The binder covers a mixed surface on a phosphotransferase from Actinomycetes: a hydrophobic stretch of loop and helix, bordered by acidic side chains and a few basic ones. Nothing here has been assayed; structures and binding effects alike are model predictions.

Target sequence: MSGAVFLVTGASAAGKSTVGRLLAERFPLSAFVEGDVMWKMVVNGREDVTPDPTAEAVRQLHLRYRHGAMVADSYAAAGFVAVHTDVVLEDDLAGYPARIEMRPLYVVVLRPAAAAIAARERGRGTSAYRDFGSVTDGVAAFDAALERSPRIGLWVDSSDHAPADTVDHILAHLPDALISD

Starting binder: GDQEVGMALYFFLKYLAKEAKERLEKAGASDEEIREYFREQIKKAFANSKVDIDELVESAFRIYKNL

The two are predicted to dock like this:
């Protein structure tokens, strides 16, 4: 495979970056494009996304998505398999295919780990993040946002698999990840 | 990533705000009925958390007013 883009989105608890890097390693010519890298390029005037962000914070969030997509698209045009990881949900997930000119485009959505669901059910946050209230809140928010996101691409809903097994699953189900437009 | 929790919370509150704009407001809901909708949804999502529910309700309401 050469000249392709993968979007791998989801929570860090679902192994987004680990899966994304391992997936890129499966191809002889590949690039790993992280939204965090795009974000960290802003030196002055950087505004974090809070629950009630300013218009500037939202503008910078969209710049982050645009820049990651541009870099992934550029690598794919150069014959690389580009694996782009970021938190791309709801309307931004629906809009992601329009940011990429190169095809094939694959979209993979990693659901929050089963630990997030179990933490909600147990009521006490016994996951690895239980002593971090904002982390527990973040896991619940990811679950809620994913529940309301469009069902495009391949949705991987398992916390019991090693990251390498998740990569094998993605590669075995490429037709389900493929964006048809 | 370094701001993933903030992003996730924003997306969740924005969804609630859009639902309020597209459904509740059109059905004639008052601002207080909309705040109560936000409170119910936020309580449901964060039932086992020490999050400040009132603060998140007002954040959702500000997003709703700016849609």
């Amino acid at each position: 495979m050469s000249g392709a883009v993968f979007l791998v989105t989801g929570a860090s608890a679902a192994g987004k970056s680990t899966v994304g890097r391992l997936l890129a390693e499966r191809f002889p010519l590949s690039a790993f494009v992280e939204g965090d890298v795009m974000w960290k390029m802003v030196v002055n005037g950087r505004e974090d996304v809070t629950p009630d962000p300013t218009a500037e914070a939202v503008r910078q969030l969209h710049l982050r998505y645009r820049h990651g997509a541009m870099v992934a698209d550029s690598y794919a045009a150069a014959g690389f398999v580009a694996v782009h990881t970021d938190v791309v949900l709801e309307d931004d997930l629906a809009g992601y295919p329009a940011r990429i000119e190169m095809r094939p485009l694959y979209v993979v959505v990693l659901r929050p780990a089963a630990a997030a669901i179990a933490a909600r059910e147990r009521g006490r946050g016994t996951s690895a993040y239980r002593d971090f209230g904002s982390v527990t809140d973040g896991v619940a928010a990811f679950d809620a946002a994913l529940e309301r996101s469009p069902r495009i691409g391949l949705w991987v809903d398992s916390s019991d698999h090693a990251p390498a097994d998740t990569v094998d699953h993605i590669l075995a189900h490429l037709p389900d990840a493929l964006i048809s437009d | 990533g370094d701001q993933e929790v903030g992003m996730a919370l924003y997306f969740f509150l924005k969804y609630l705000a859009k639902e309020a704009k597209e459904r509740l407001e059109k059905a004639g809901a008052s601002d207080e009925e909309i705040r109560e909708y936000f409170r119910e949804q936020i309580k449901k999502a964060f039932a086992n958390s020490k999050v400040d529910i009132d603060e998140l309700v007002e954040s959702a309401f500000r997003i709703y007013k700016n849609l």

This 67-residue minibinder has three helices, and the first makes most of the contacts. Replacements always refer to the binder.

We begin with N48->E and R62->H. Loop residue N48 has no stable partner, while R62, on helix 3, forms a salt bridge with target D52. Binding is predicted to improve on the start, so this becomes the current lead. H62 both hydrogen-bonds to D52 and rests against it, and E48 grazes target T136. The compact ring may suit that spot, though the two effects cannot be separated.

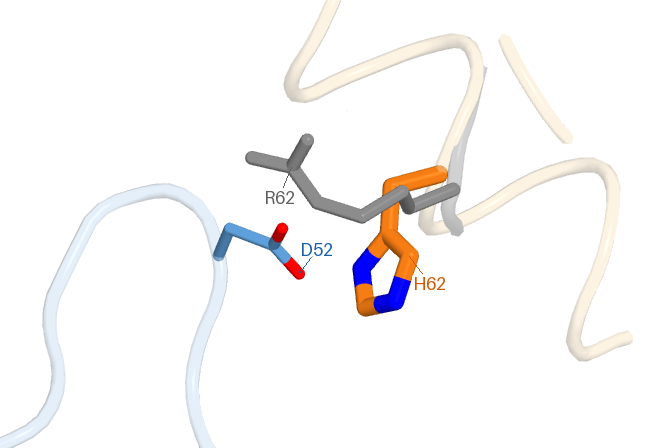
R62->H beside target D52, with the old side chain gray, the new one orange and target residues blue. Each close-up shows one of several predicted models, with close polar atoms joined by dashes; only those that persist from model to model count as bonds in the text.

The next candidate combines E4->K and L9->F on helix 1. E4 hydrogen-bonds to target S12 and pairs with K16; L9 lies against target P51, F132 and A141. In the computation, the pair weakens binding. F9 keeps those neighbours, but K4 loses the hydrogen bonds and salt bridge, making the charge reversal the likelier cause.

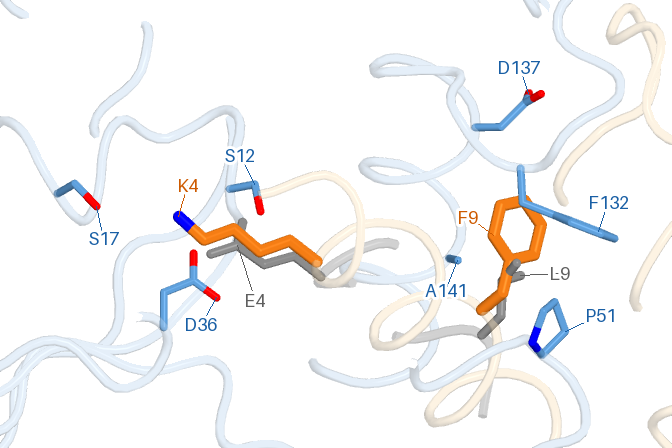
E4->K and L9->F among target S12, D36, P51, F132 and A141.

E4->D shortens the same acid, while L16->A trims a side chain that skims target R148. With both in place, the modelled binder underperforms the current lead. D4 still pairs with target K16, but loses V87 and sits near the like-charged D36; A16 has no steady partner. Reach may matter as well as charge.

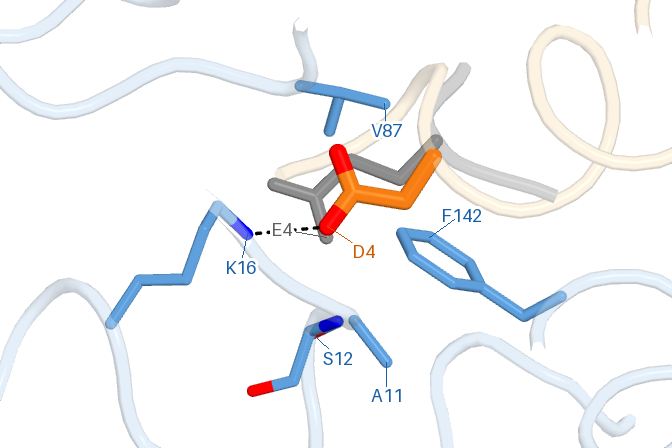
E4->D near target S12, K16 and V87.

L13->A removes a leucine resting on target P51, and K14->H replaces a lysine just reaching target E90. In this variant, the predicted association is weaker than the current lead's. No reliable pose emerges, so lost cover over the proline is only a guess.

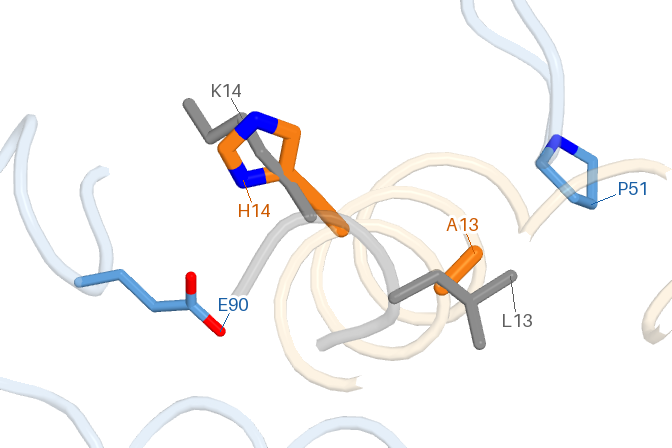
L13->A and K14->H with target P51 and E90.

E4->L removes the acid facing target S12 and K16, and I63->A shortens a side chain lying against target D52. For this pair, predicted binding gets worse. L4 finds target Y129 and F142 but makes no polar bonds, and A63 loses its contact. Extra hydrophobic packing apparently does not cover those losses.

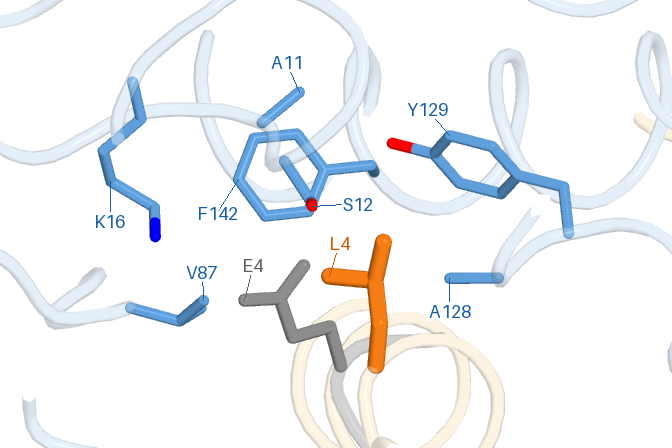
E4->L among target S12, K16, Y129 and F142.

Next come M7->I and K14->R. M7 nestles among target V49, L61, R64 and V87, while K14 only brushes E90. Computed binding improves after these replacements, and both are carried forward. I7 retains the three hydrophobic partners, and R14 forms salt bridges with target E90 and D92. Arginine's broad guanidinium plausibly spans two acids better than lysine's amine, although I7 may contribute too.

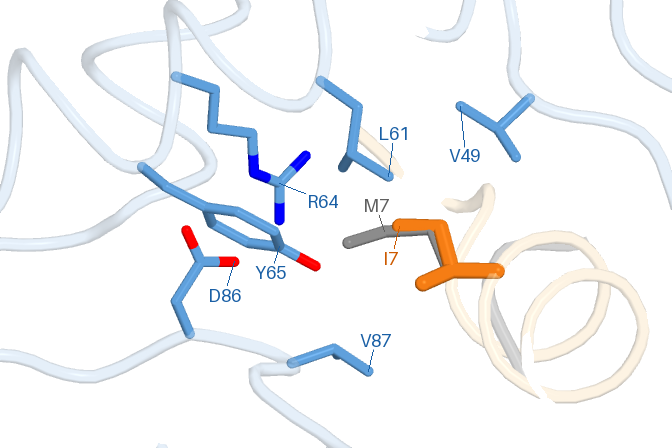
M7->I among target V49, L61, R64 and V87.

Q3->Y replaces a glutamine that touches target W39 and hydrogen-bonds to the V49 backbone; Y15->A removes a ring lying on target R148. The prediction is an improvement, and this becomes the current lead. Y3 rests on W39 and hydrogen-bonds to target D36, while A15 contacts both E90 and R148. An aromatic partner for the tryptophan, a closer fit at 15, or both could explain it.

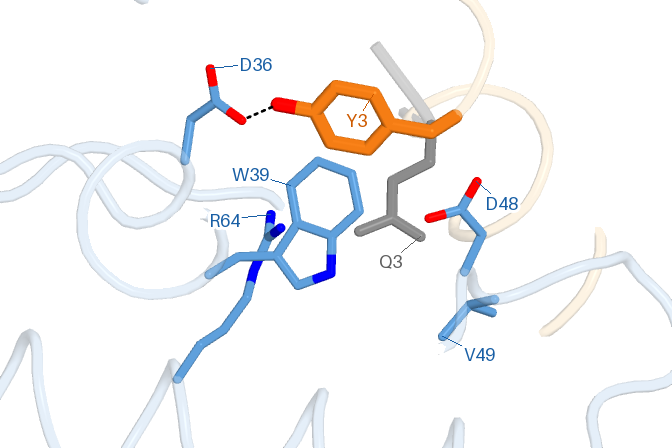
Q3->Y with target D36, W39 and V49.

Another candidate carries R14->Y, A15->Y and E48->K. R14 bridges target E90 and D92, A15 sits against E90 and R148, and E48 has no steady contact. Together they are predicted to weaken binding greatly. Y15 hydrogen-bonds to R148 and K48 skims target E121, but Y14 holds nothing, and the binder's K18 also loses its bridge to E90. Letting go of the acidic patch probably hurts.

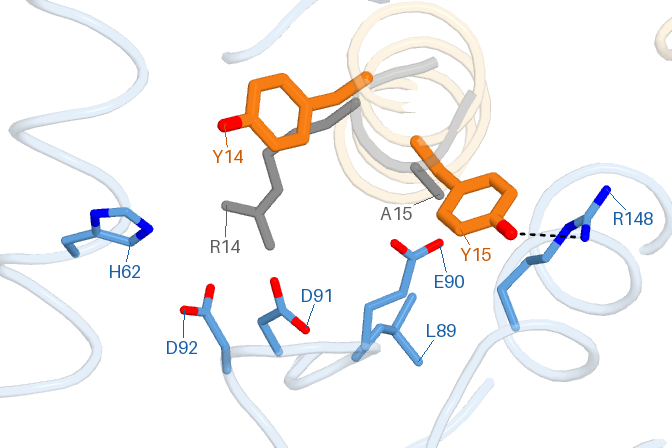
R14->Y and A15->Y near target E90, D92 and R148.

D2->E, A8->V and F12->L alter residues that respectively graze target G133, meet A141 and F142, and cover A144. With these in place, the modelled binder falls far short of the current lead. E2 has no partner, while V8 and L12 keep their neighbours, so the contacts explain little. A branched valine may crowd a space that fits alanine.

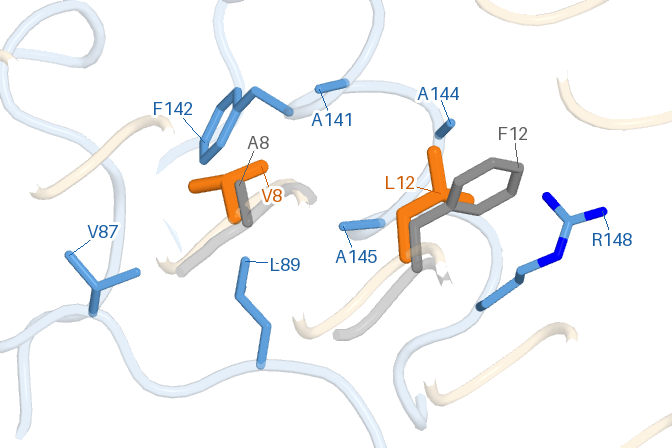
A8->V and F12->L against target A141, F142 and A144.

G6->A adds a methyl where glycine lightly meets target V49, T50 and P51; R14->Y and A15->Y again change the residues facing target E90, D92 and R148. In this variant, the predicted association is much weaker. A6 changes little, and Y15 hydrogen-bonds to the E90 backbone, but both of R14's salt bridges vanish. That points again to the tyrosine pair, without separating its members.

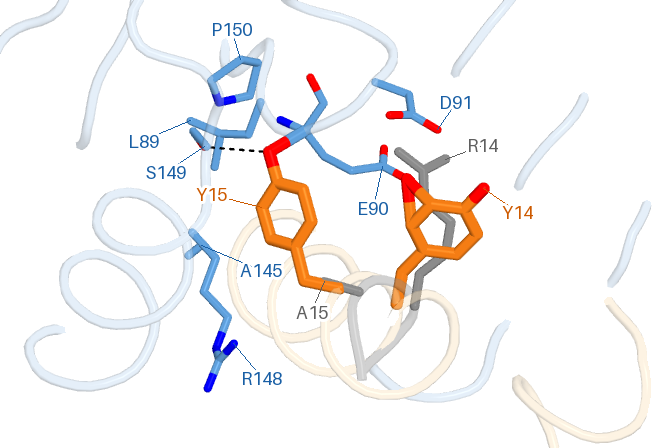
R14->Y and A15->Y near target E90, D91 and R148.

F11->A removes a ring touching target Y65, L89, E90 and D92, and R14->Y removes the bridges to the same two acids. Here predicted binding gets far worse. There is no trustworthy pose to inspect; losing R14 fits the earlier declines, but the share due to A11 is unknown.

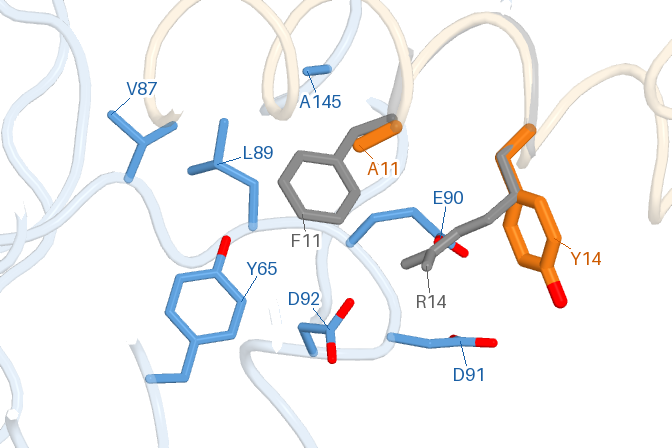
F11->A and R14->Y laid onto the earlier design's pose, near target Y65, L89, E90 and D92.

Then come Y10->M, E48->I and I63->Y. Y10 spreads across target V49, P51, P53 and V58, E48 is free, and I63 skims target P51 and D52. Computed binding deteriorates sharply. Y63 hydrogen-bonds to the P51 backbone and I48 grazes target D137, but M10 keeps only V49 and P53. A flexible chain probably covers this proline-rich patch less well than a ring.

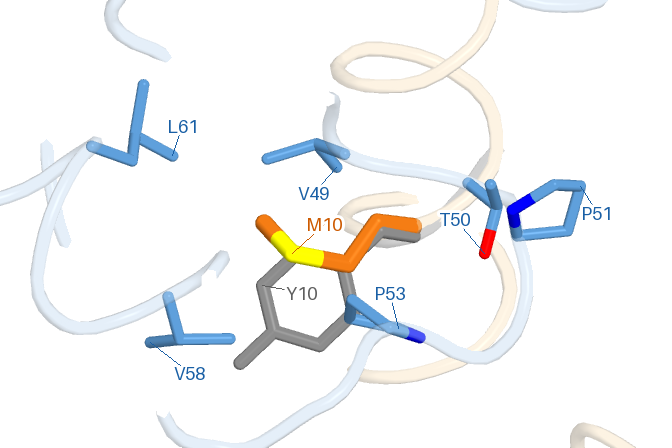
Y10->M with target V49, P51, P53 and V58.

D2->E lengthens the acid near target G133, and F46->Y adds a hydroxyl to the helix 2 ring on target A140 and A141. The prediction is weaker binding than the current lead's. E2 again finds nothing, and Y46 keeps the same neighbours without gaining a hydrogen bond. The contacts offer no clear cause, though alanine side chains give a hydroxyl no partner.

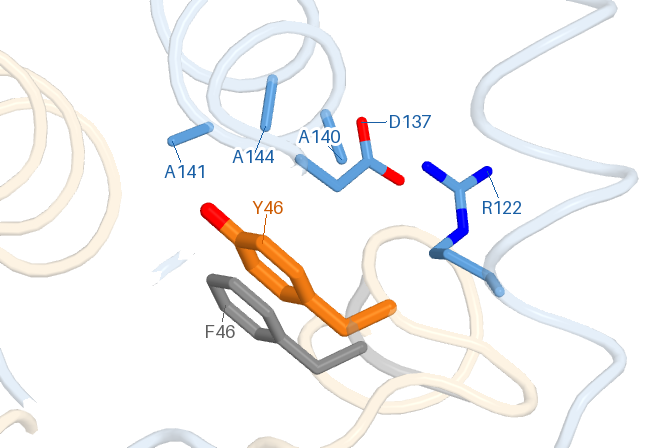
F46->Y against target A140 and A141.

R14->K and E48->N restore two starting residues, replacing the arginine on target E90 and D92 and a glutamate with no partner. The computation has this pair weakening binding. Neither K14 nor N48 makes a steady contact, which suggests that positive charge alone is insufficient at 14.

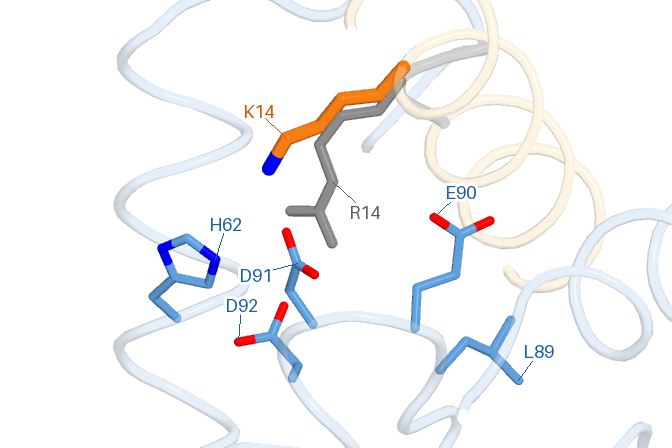
R14->K near target E90 and D92.

E4->Q neutralizes the partner of target K16, while L16->N and Y37->F alter two residues at the fringe of target R148. With all three in place, the modelled binder underperforms the current lead by a wide margin. N16 hydrogen-bonds to R148 and F37 loses touch. Q4 still meets target V87 and F142 but lacks the salt bridge, a plausible cost given the other results at 4.

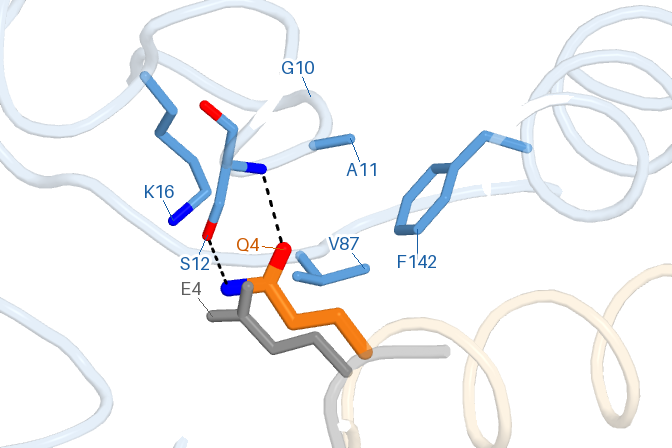
E4->Q among target K16, V87 and F142.

A15->Y, E48->K and H62->K change the alanine against target E90 and R148, the free loop glutamate, and the histidine on target D52. In this variant, the predicted association is much weaker. K62 forms a salt bridge with D52 and K48 grazes target T136. Y15 touches only R148, while the binder's K18 loses E90 and its Q41 loses R148. Since R14 is retained, bulk at 15 may be a problem of its own in this background.

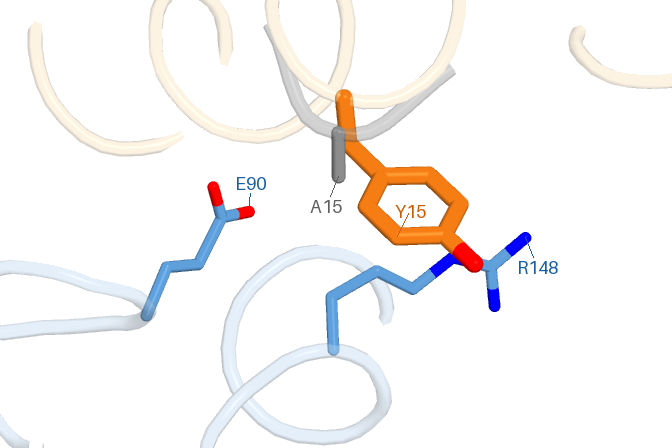
A15->Y beside target E90 and R148.

D2->S, G6->N and F11->A replace the acid near target G133, the glycine beside target V49, T50 and P51, and the ring on target Y65, L89, E90 and D92. For this trio, predicted binding gets better, and all three are kept. S2 is free and A11 makes only light contacts, but N6 settles against the loop and hydrogen-bonds to the V49 backbone. That is the likeliest gain, though it is not isolated. The ring at 11 appears dispensable in this setting.

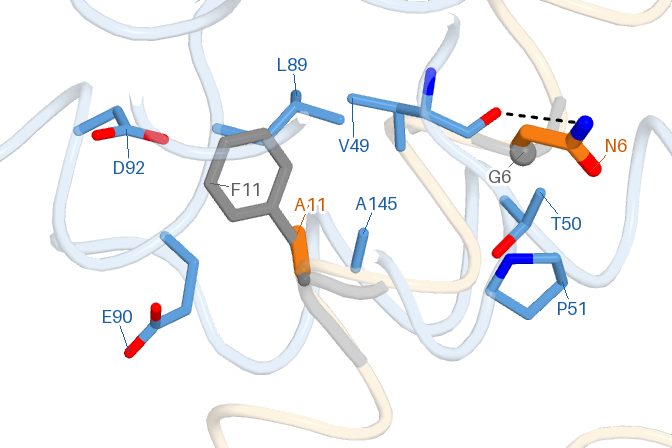
G6->N and F11->A with target V49, T50, P51, L89 and E90.

This candidate is the best overall, predicted to bind far better than the start through a confidently modelled interface. It carries D2->S, Q3->Y, G6->N, M7->I, F11->A, K14->R, Y15->A, N48->E and R62->H.

Final binder: GSYEVNIALYAFLRALAKEAKERLEKAGASDEEIREYFREQIKKAFAESKVDIDELVESAFHIYKNL

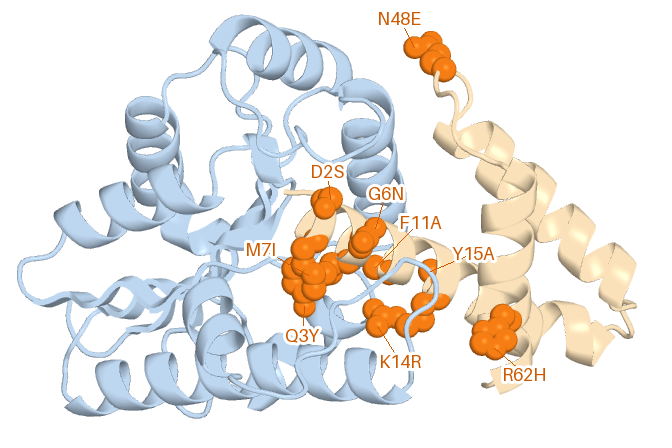
The final complex, with the target pale blue, the binder pale orange and side chains that differ from the start as orange spheres.

The predictions favor a first helix with a hydrophobic middle and polar anchors on either side, with the caution that every replacement was tried in company. The anchors are binder E4, for target S12 and K16, and R14, for target E90 and D92. Between them, the target's V49–P53 loop is suited by N6, which bonds to its backbone, and by the packing of I7, L9, Y10 and L13. Binder Y3 covers target W39; A8, F12 and F46 meet the alanine-rich helix around target A141; and H62 and I63 lie against target D52.

The predictions disfavor shortening, neutralizing or reversing the acid at 4, giving up arginine at 14, and losing the ring at 10. More tentatively, they favor keeping 8 and 15 small. A new hydrogen bond elsewhere is not expected to make up for a lost anchor.